Tuning a minibinder against a Sphingomonas DUF2384 protein

The starting design was a 92-residue minibinder that laid its first and third helices against a helical face of its target, a DUF2384 domain-containing protein from Sphingomonas sp. ID1715. All structures and binding outcomes here were computed, not measured.

Target sequence, possibly one domain of the protein: MPSQETPPGGQIDELAEPALRTFFRIAEAWSLNDPEQMRVLGISSLALLRAWRGEGLSSFDEEALERISLVIGIFKAINTLLPDAARANAWMRSPNKAPLLQGETAVAFIVDGDLARLQALRAYLDAEVGHD

Starting design: MSRARRLGREFFSLFVQILKGNPALEERFREVARELAEAIRSGLSEEDRRRVKFLAVLAAEYLRERGISPESFFRRYGVEEELESFRRILSS

A model of the two together, with the target as the first chain:
């Protein structure tokens, strides 16, 4: 199996711990429970979620890293649009009539677990940051 | 993988290593930090910008967790001229 070897310097293991730690801080800010965190991370094992919180990085892969990158991007964008952290976090849990969200909360939208939803919300918020 | 993304990943790896107390890597870190800053100043594709920004956010969070300001870190390791590029990518 080729194709995507980890490049020298920047192995996924070196990125995983900091990425996960940042993800878990965001998950706390957004009040995500364990099943919600699992769906956002794209995993189906509670034991794996607990390992990633603690001492183990087994099965951590490029998709998990990509999902965390999207979550971090969403967090940065909403905190740029709403510099008050409490308002930014509340926005994530407020029903939203924006065409993308159609009355869902942003949390409900992304805890579906579909990578495309993370991508769409990131793109939507990036565009809003550009509009000012 | 693009040059900017390779530089970003190498930067983060070296960043972690010098903070763990590996002074033999400090010169390489400075070289990579300067090359990455130049790539940022020259302009990145949207995809490269997002991926380099992600790594910059991780680095900033890593410093915050340890009570190290970005200013003191960049000065300590002789890359204070690259700090503006780091700040720019974080706010992009």
């Amino acid at each position: 199996m080729p194709s995507q070897e980890t490049p020298p310097g920047g192995q996924i293991d070196e990125l995983a711990e900091p990425a996960l730690r940042t993800f878990f801080r965001i998950a706390e800010a957004w009040s995500l429970n364990d099943p919600e965190q699992m769906r956002v991370l794209g995993i189906s094992s509670l034991a794996l979620l607990r390992a990633w919180r603690g001492e183990g990085l087994s099965s951590f892969d490029e998709e998990a890293l990509e999902r965390i990158s999207l979550v971090i991007g969403i967090f940065k964008a909403i905190n740029t649009l709403l510099p008050d952290a409490a308002r930014a976090n509340a926005w994530m849990r407020s029903p939203n009539k924006a065409p993308l969200l159609q009355g869902e909360t942003a949390v409900a939208f992304i805890v579906d677990g579909d990578l495309a939803r993370l991508q769409a919300l990131r793109a939507y918020l990036d565009a809003e940051v550009g509009h000012d | 993988m693009s040059r900017a993304r390779r530089l970003g990943r190498e930067f983060f790896s070296l960043f972690v290593q010098i903070l763990k107390g590996n002074p033999a890597l400090e010169e390489r870190f400075r070289e990579v930090a300067r090359e990455l800053a130049e790539a940022i100043r020259s302009g990145l594709s949207e995809e490269d910008r997002r991926r380099v920004k992600f790594l910059a956010v991780l680095a900033a969070e890593y410093l915050r967790e340890r009570g190290i300001s970005p200013e003191s870190f960049f000065r300590r390791y002789g890359v204070e001229e690259e700090l503006e590029s780091f700040r720019r990518i974080l706010s992009s």

From the binder's first helix, Arg9 lay against target Leu15 and formed a salt bridge with target Glu62. Binder Phe12 covered target Leu15 and Pro18, and binder Ser13 hydrogen-bonded to target Glu14.

The third helix supplied a nonpolar strip of Phe54, Leu55, Val57 and Leu58, with Phe54 nestled among target Leu65, Ile68, Ser69 and Ile72. Charges flanked the strip. At one end, binder Arg50 and Arg51 paired with target Asp126 and Glu66, respectively, and at the other, binder Glu61 and Glu65 paired with target Arg25 and Arg21. Binder Arg50, Arg64 and Arg66 each also sat near a target arginine. Every step began from the best design so far, the incumbent.

Step 1 put glutamate in place of Tyr62 on the binder's third helix. Think of it as a neutral mutation for predicted binding. The tyrosine had only grazed target Pro18 and Arg21, whereas the glutamate formed a salt bridge with that arginine. Elsewhere, binder Arg9 slipped off target Leu15, so gain and loss may have cancelled. The starting design remained the incumbent.

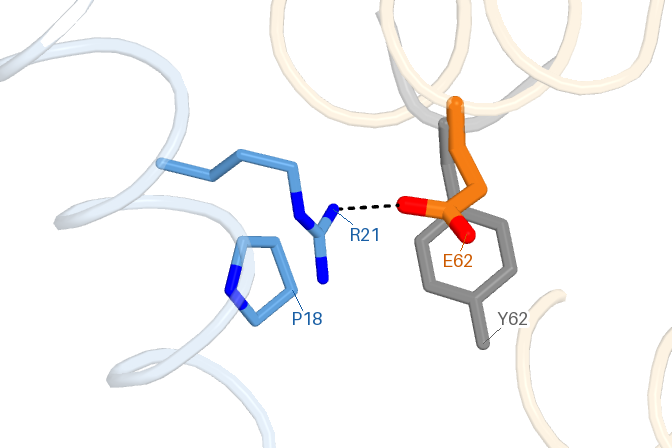
Glutamate in place of binder Tyr62 near target Pro18 and Arg21, with the old side chain gray, the new one orange and target residues blue. The close-ups each come from a single predicted structure, whose polar contacts are dashed; only those that persist from model to model count as bonds in the text.

Step 2 combined lysine in place of Arg51, histidine in place of Tyr62 and lysine in place of Arg66, all on the binder's third helix. Predicted binding deteriorated sharply. The variant had no reliable placement on the target, leaving no new contacts to read. Lysine keeps arginine's charge with less reach, which might have mattered for the bridge from binder Arg51 to target Glu66, but no one mutation could be blamed. All were dropped.

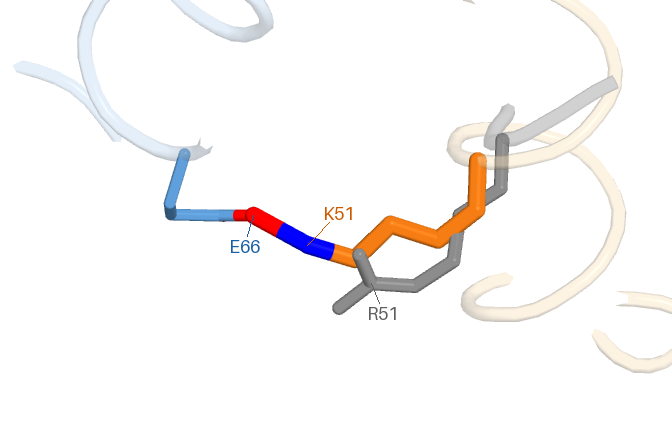
Lysine in place of binder Arg51, with target Glu66.

Step 3 tried methionine in place of Glu61 on the binder's third helix. The way I read the prediction, this was a large loss for binding. Glutamate had paired with target Arg25, which uncharged methionine cannot do, and the modelled complex became uncertain. With binder Arg64 also near that arginine, the acid may have been making a cluster of positive charges tolerable. Glu61 stayed.

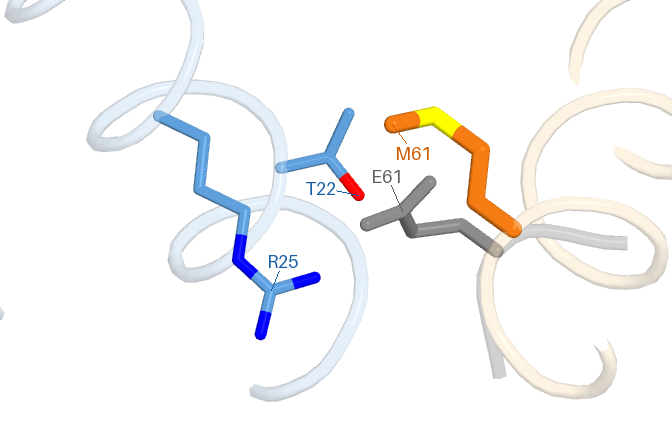
Methionine in place of binder Glu61, with target Thr22 and Arg25.

Step 4 put alanine in place of Arg9 on the binder's first helix. According to the prediction, this made the binder far worse at holding the target. Arginine had offered both a long stem for target Leu15 and a charged tip for target Glu62. Alanine has neither, which may explain why no convincing docked arrangement emerged. The incumbent stood.

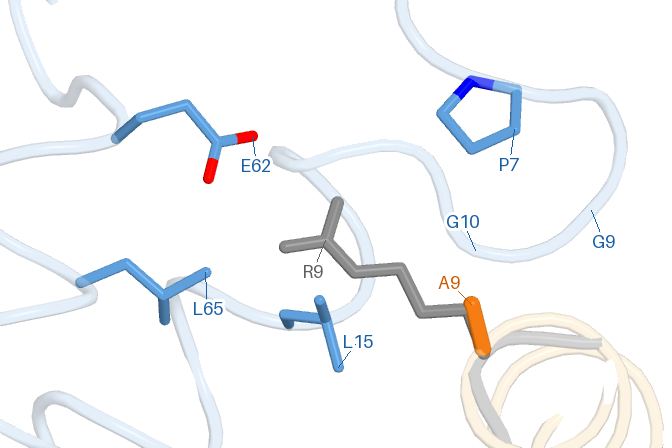
Alanine in place of binder Arg9, overlaid on the earlier design's pose near target Leu15 and Glu62.

Step 5 assessed arginine in place of Gln17 on the binder's first helix, and the variant outperformed the incumbent in predicted binding. Glutamine had just brushed target Glu14. Arginine formed a salt bridge with it and also hydrogen-bonded to the backbone of target Pro7. Extra length and a positive charge apparently turned a marginal position into a useful one. This design became the incumbent.

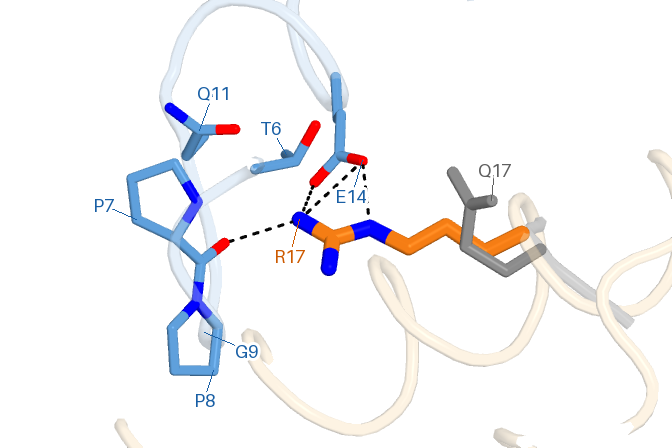
Arginine in place of binder Gln17, with target residues including Pro7 and Glu14.

Step 6 placed a mutation in each of three binder helices: asparagine in place of Arg9, serine in place of Ala24 and glutamate in place of Arg64. Think of the set as a major downgrade to predicted binding. Arg9 had been touching target Gly10, Leu15 and Glu62, but none of the new residues held a consistent contact. Position 24 had none before either, and Glu64 did not pair with nearby target Arg25. Binder Arg51 also lost target Glu66, and binder Phe54 lost target Ile68. Given step 4, removing Arg9 was the likeliest cause. Nothing was kept.

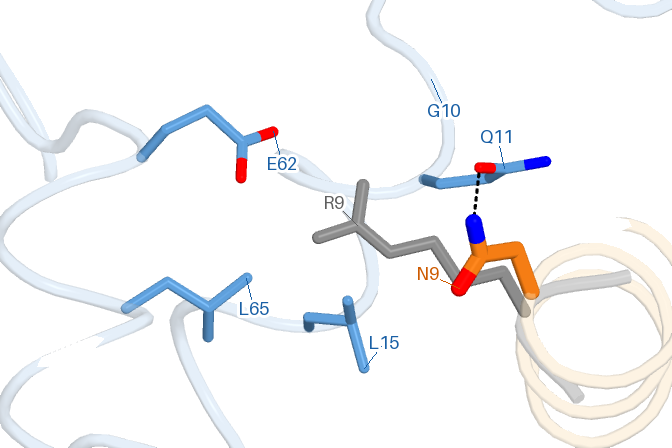
Asparagine in place of binder Arg9, near target Gly10, Leu15 and Glu62.

Step 7 gave the binder lysine in place of Arg17, aspartate in place of Arg50 and phenylalanine in place of Leu55. Modelled binding deteriorated. Lysine retained the bridge to target Glu14 but not the backbone bond to target Pro7. Aspartate paired with target Arg122, where binder Arg50 had faced a like charge, yet now faced a like charge of its own in target Asp126. Phenylalanine made fuller contact with target Leu15, while binder Glu65 lost a bridge it had been making to target Arg25. These mixed effects could not be separated, and the incumbent stayed.

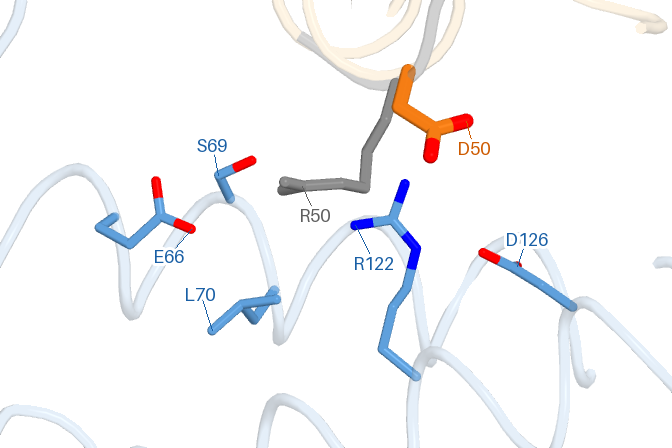
Aspartate in place of binder Arg50, near target Arg122 and Asp126.

Step 8 put arginine in place of binder Tyr62. As I see it, this was a heavy loss for computed binding. The incumbent's tyrosine rested on target Pro18, while the variant could not be placed with confidence. Since glutamate had been tolerated here in the starting design, added positive charge near target Arg21 seemed a better explanation than loss of the ring alone. Tyrosine was retained.

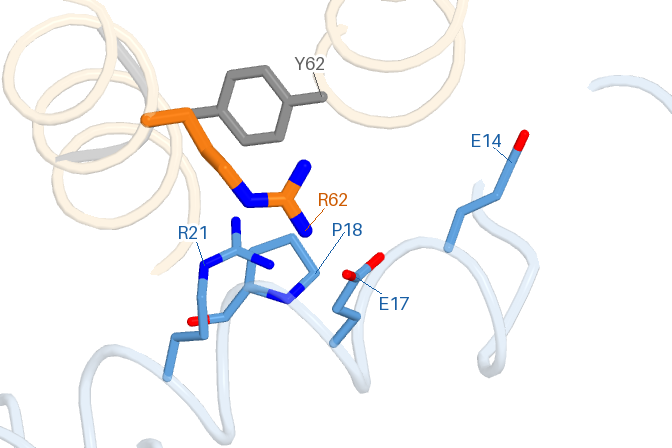
Arginine in place of binder Tyr62, overlaid on the earlier design's pose near target Pro18 and Arg21.

Step 9 introduced glutamate in place of Arg5 on the binder's first helix, with threonine in place of Val57 and isoleucine in place of Leu58 on its third. According to the prediction, these made the binder better at holding the target. Position 5 had no lasting target contact in either form. Threonine, similar in shape to valine, stayed against target Ile72 and Lys76. Where leucine had pressed on target Ala19, isoleucine lightly touched target Leu15, Ala19, Thr22 and Ile72, and binder Lys53 newly settled against target Lys76. A subtle reseating of the helix may have helped, though no single mutation could take the credit. All three went forward.

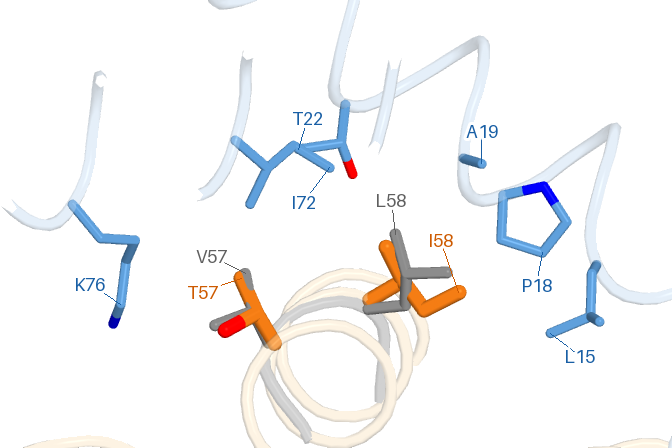
Isoleucine in place of binder Leu58 and threonine in place of binder Val57, near target Ala19, Ile72 and Lys76.

Step 10 assessed proline in place of binder Leu55, and the variant fell far short of the incumbent in predicted binding. Leucine had leaned on target Leu15, and with proline there was no dependable model of the complex. Proline lacks the backbone hydrogen that a helix uses for bonding, so it probably distorted the third helix right beside binder Phe54. It was discarded.

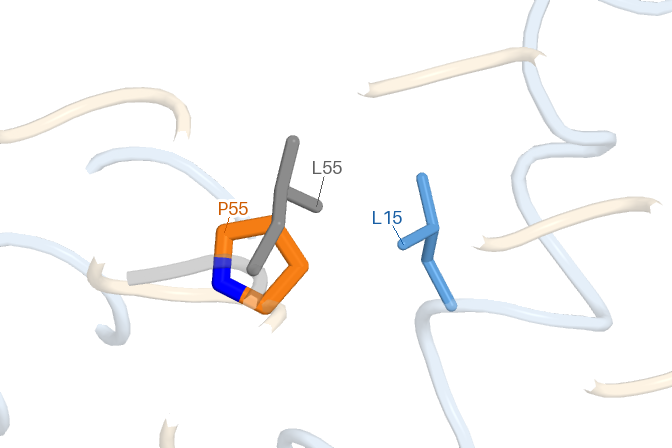
Proline in place of binder Leu55, overlaid on the earlier design's pose beside target Leu15.

Step 11 brought tyrosine in place of Arg28 on the binder's second helix, with histidine in place of Ile58 and aspartate in place of Tyr62 on its third. Think of this as a steep downgrade to expected binding. Arg28 had made no regular target contact, but Ile58 had faced a largely nonpolar patch and Tyr62 had lain on target Pro18. More polar side chains may have suited that surface poorly, although the variant's placement was too uncertain to tell. The incumbent was unchanged.

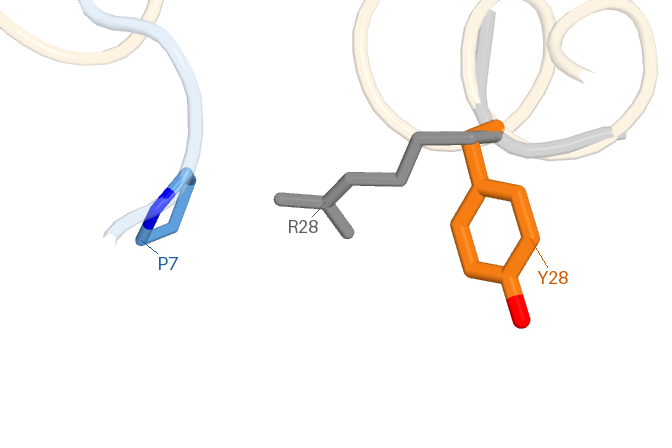
Tyrosine in place of binder Arg28, overlaid on the earlier design's pose with target Pro7.

Step 12 put serine in place of Phe12 on the binder's first helix. Predicted binding improved. The ring had covered target Leu15 and Pro18, whereas serine merely skimmed Leu15. Along the helix, however, binder Val16 now met target Pro18 and binder Lys20 bridged to target Glu17. Binder Ser13 traded its hydrogen bond to target Glu14 for packing, and binder Glu46 was no longer near the like charge of target Asp126. Removing bulk plausibly let the rest of the helix settle closer. Ser12 joined the incumbent.

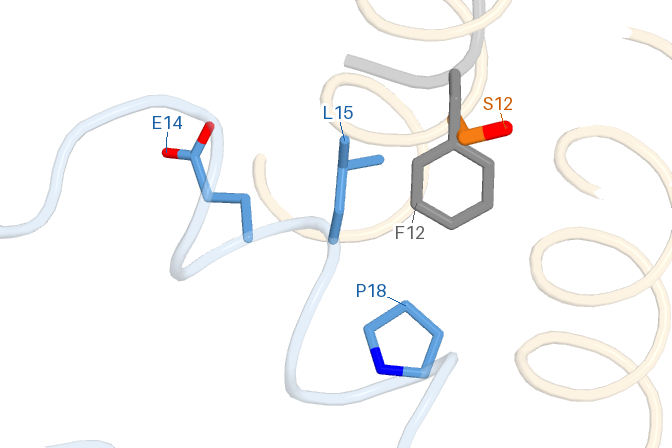
Serine in place of binder Phe12, with target Glu14, Leu15 and Pro18.

Step 13 tried glutamate in place of Arg50 on the binder's third helix. The way I see it, this was a loss for predicted binding. A like-charge encounter with target Arg122 became a salt bridge, so the contacts did not explain the result. Aspartate had made the same bridge in step 7, also in a variant that fell behind. Arg50 stayed.

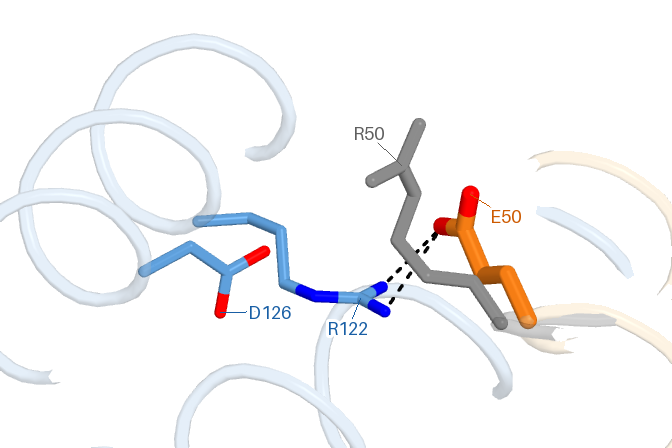
Glutamate in place of binder Arg50, with target Arg122 and Asp126.

Step 14 gave the binder tyrosine in place of Val16, valine in place of Thr57 and aspartate in place of Glu65. According to the prediction, it became much worse at holding the target, and no trustworthy arrangement emerged. Valine had already served at position 57 against target Ile72 and Lys76, making it the weaker suspect. Tyrosine might have crowded target Pro18, where Val16 had fitted, or the shorter aspartate might have missed the bridge to target Arg21. The set was dropped.

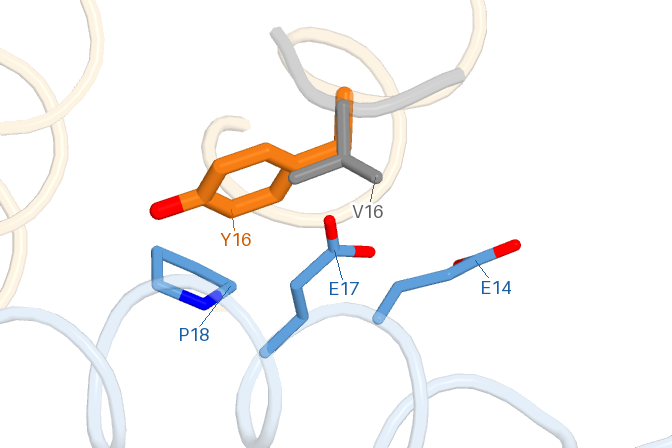
Tyrosine in place of binder Val16, overlaid on the earlier design's pose near target Glu14, Glu17 and Pro18.

Step 15 assessed tryptophan in place of Arg66 on the binder's third helix, and the variant badly underperformed the incumbent in computed binding. Although close to target Arg21, Arg66 by now formed a salt bridge with target Glu17. A bulky neutral ring would forfeit that pairing, perhaps explaining why the variant had no clear position on the target. Arginine was retained.

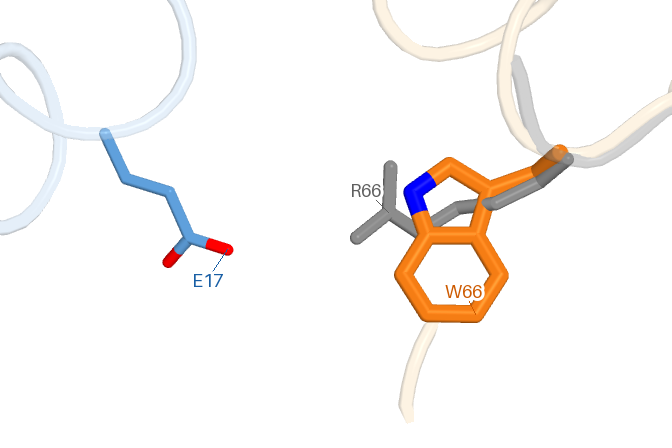
Tryptophan in place of binder Arg66, overlaid on the earlier design's pose beside target Glu17.

Step 16 combined alanine in place of Arg9, aspartate in place of Ile58 and leucine in place of Arg64 in the binder. Think of these as a severe downgrade to predicted binding. The complex was too uncertain to show new contacts. Alanine at position 9 had already fared poorly alone, and aspartate brought charge to where isoleucine now rested on target Pro18 and Ala19. Any relief from removing a positive charge near target Arg25 was hidden. None was kept.

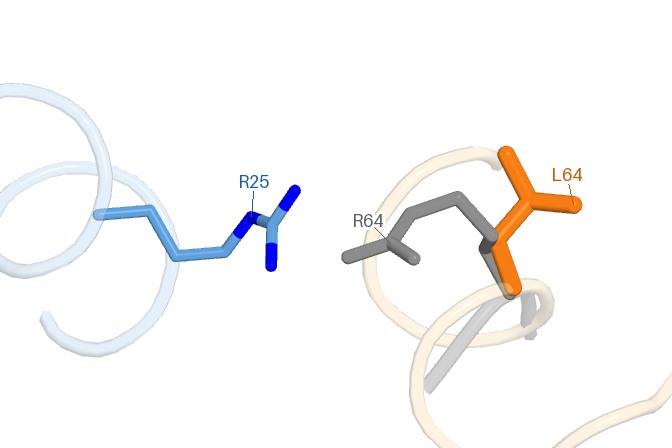
Leucine in place of binder Arg64, overlaid on the earlier design's pose beside target Arg25.

The best design overall came from step 12 and carried Glu5, Ser12, Arg17, Thr57 and Ile58. Its predicted binding was far better than the starting design's, and its interface was modelled with confidence.

Final design: MSRAERLGREFSSLFVRILKGNPALEERFREVARELAEAIRSGLSEEDRRRVKFLATIAAEYLRERGISPESFFRRYGVEEELESFRRILSS

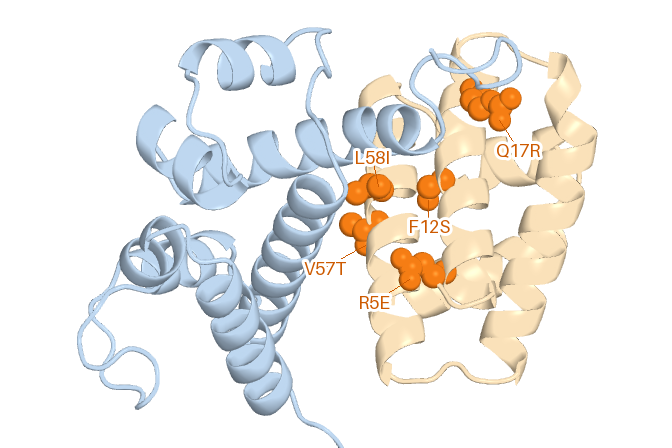
The whole final complex, with the target pale blue, the binder pale orange and side chains that differ from the start as orange spheres.

For this target, the predictions favor a mostly nonpolar center bordered by salt bridges. On the binder's third helix, that means aromatic Phe54 against target Leu65, Ile68, Ser69 and Ile72, aliphatic side chains at 55 and 58 for target Leu15, Pro18 and Ala19, and a compact branched residue at 57. Around them, the favored pattern has binder glutamates at 61 and 65 for target Arg25 and Arg21, and binder arginines at 51 and 66 for target Glu66 and Glu17.

On the first helix, the predictions favor arginine at 9 for target Leu15 and Glu62, and at 17 for target Glu14. They prefer small serine to phenylalanine at 12, with binder Val16 and Lys20 engaging the target. They argue against removing binder Arg9, Glu61 or Arg66, and against proline at 55, arginine at 62 and, less certainly, polar residues at 58. They also discourage an acid at binder position 50, however attractive its salt bridge looks.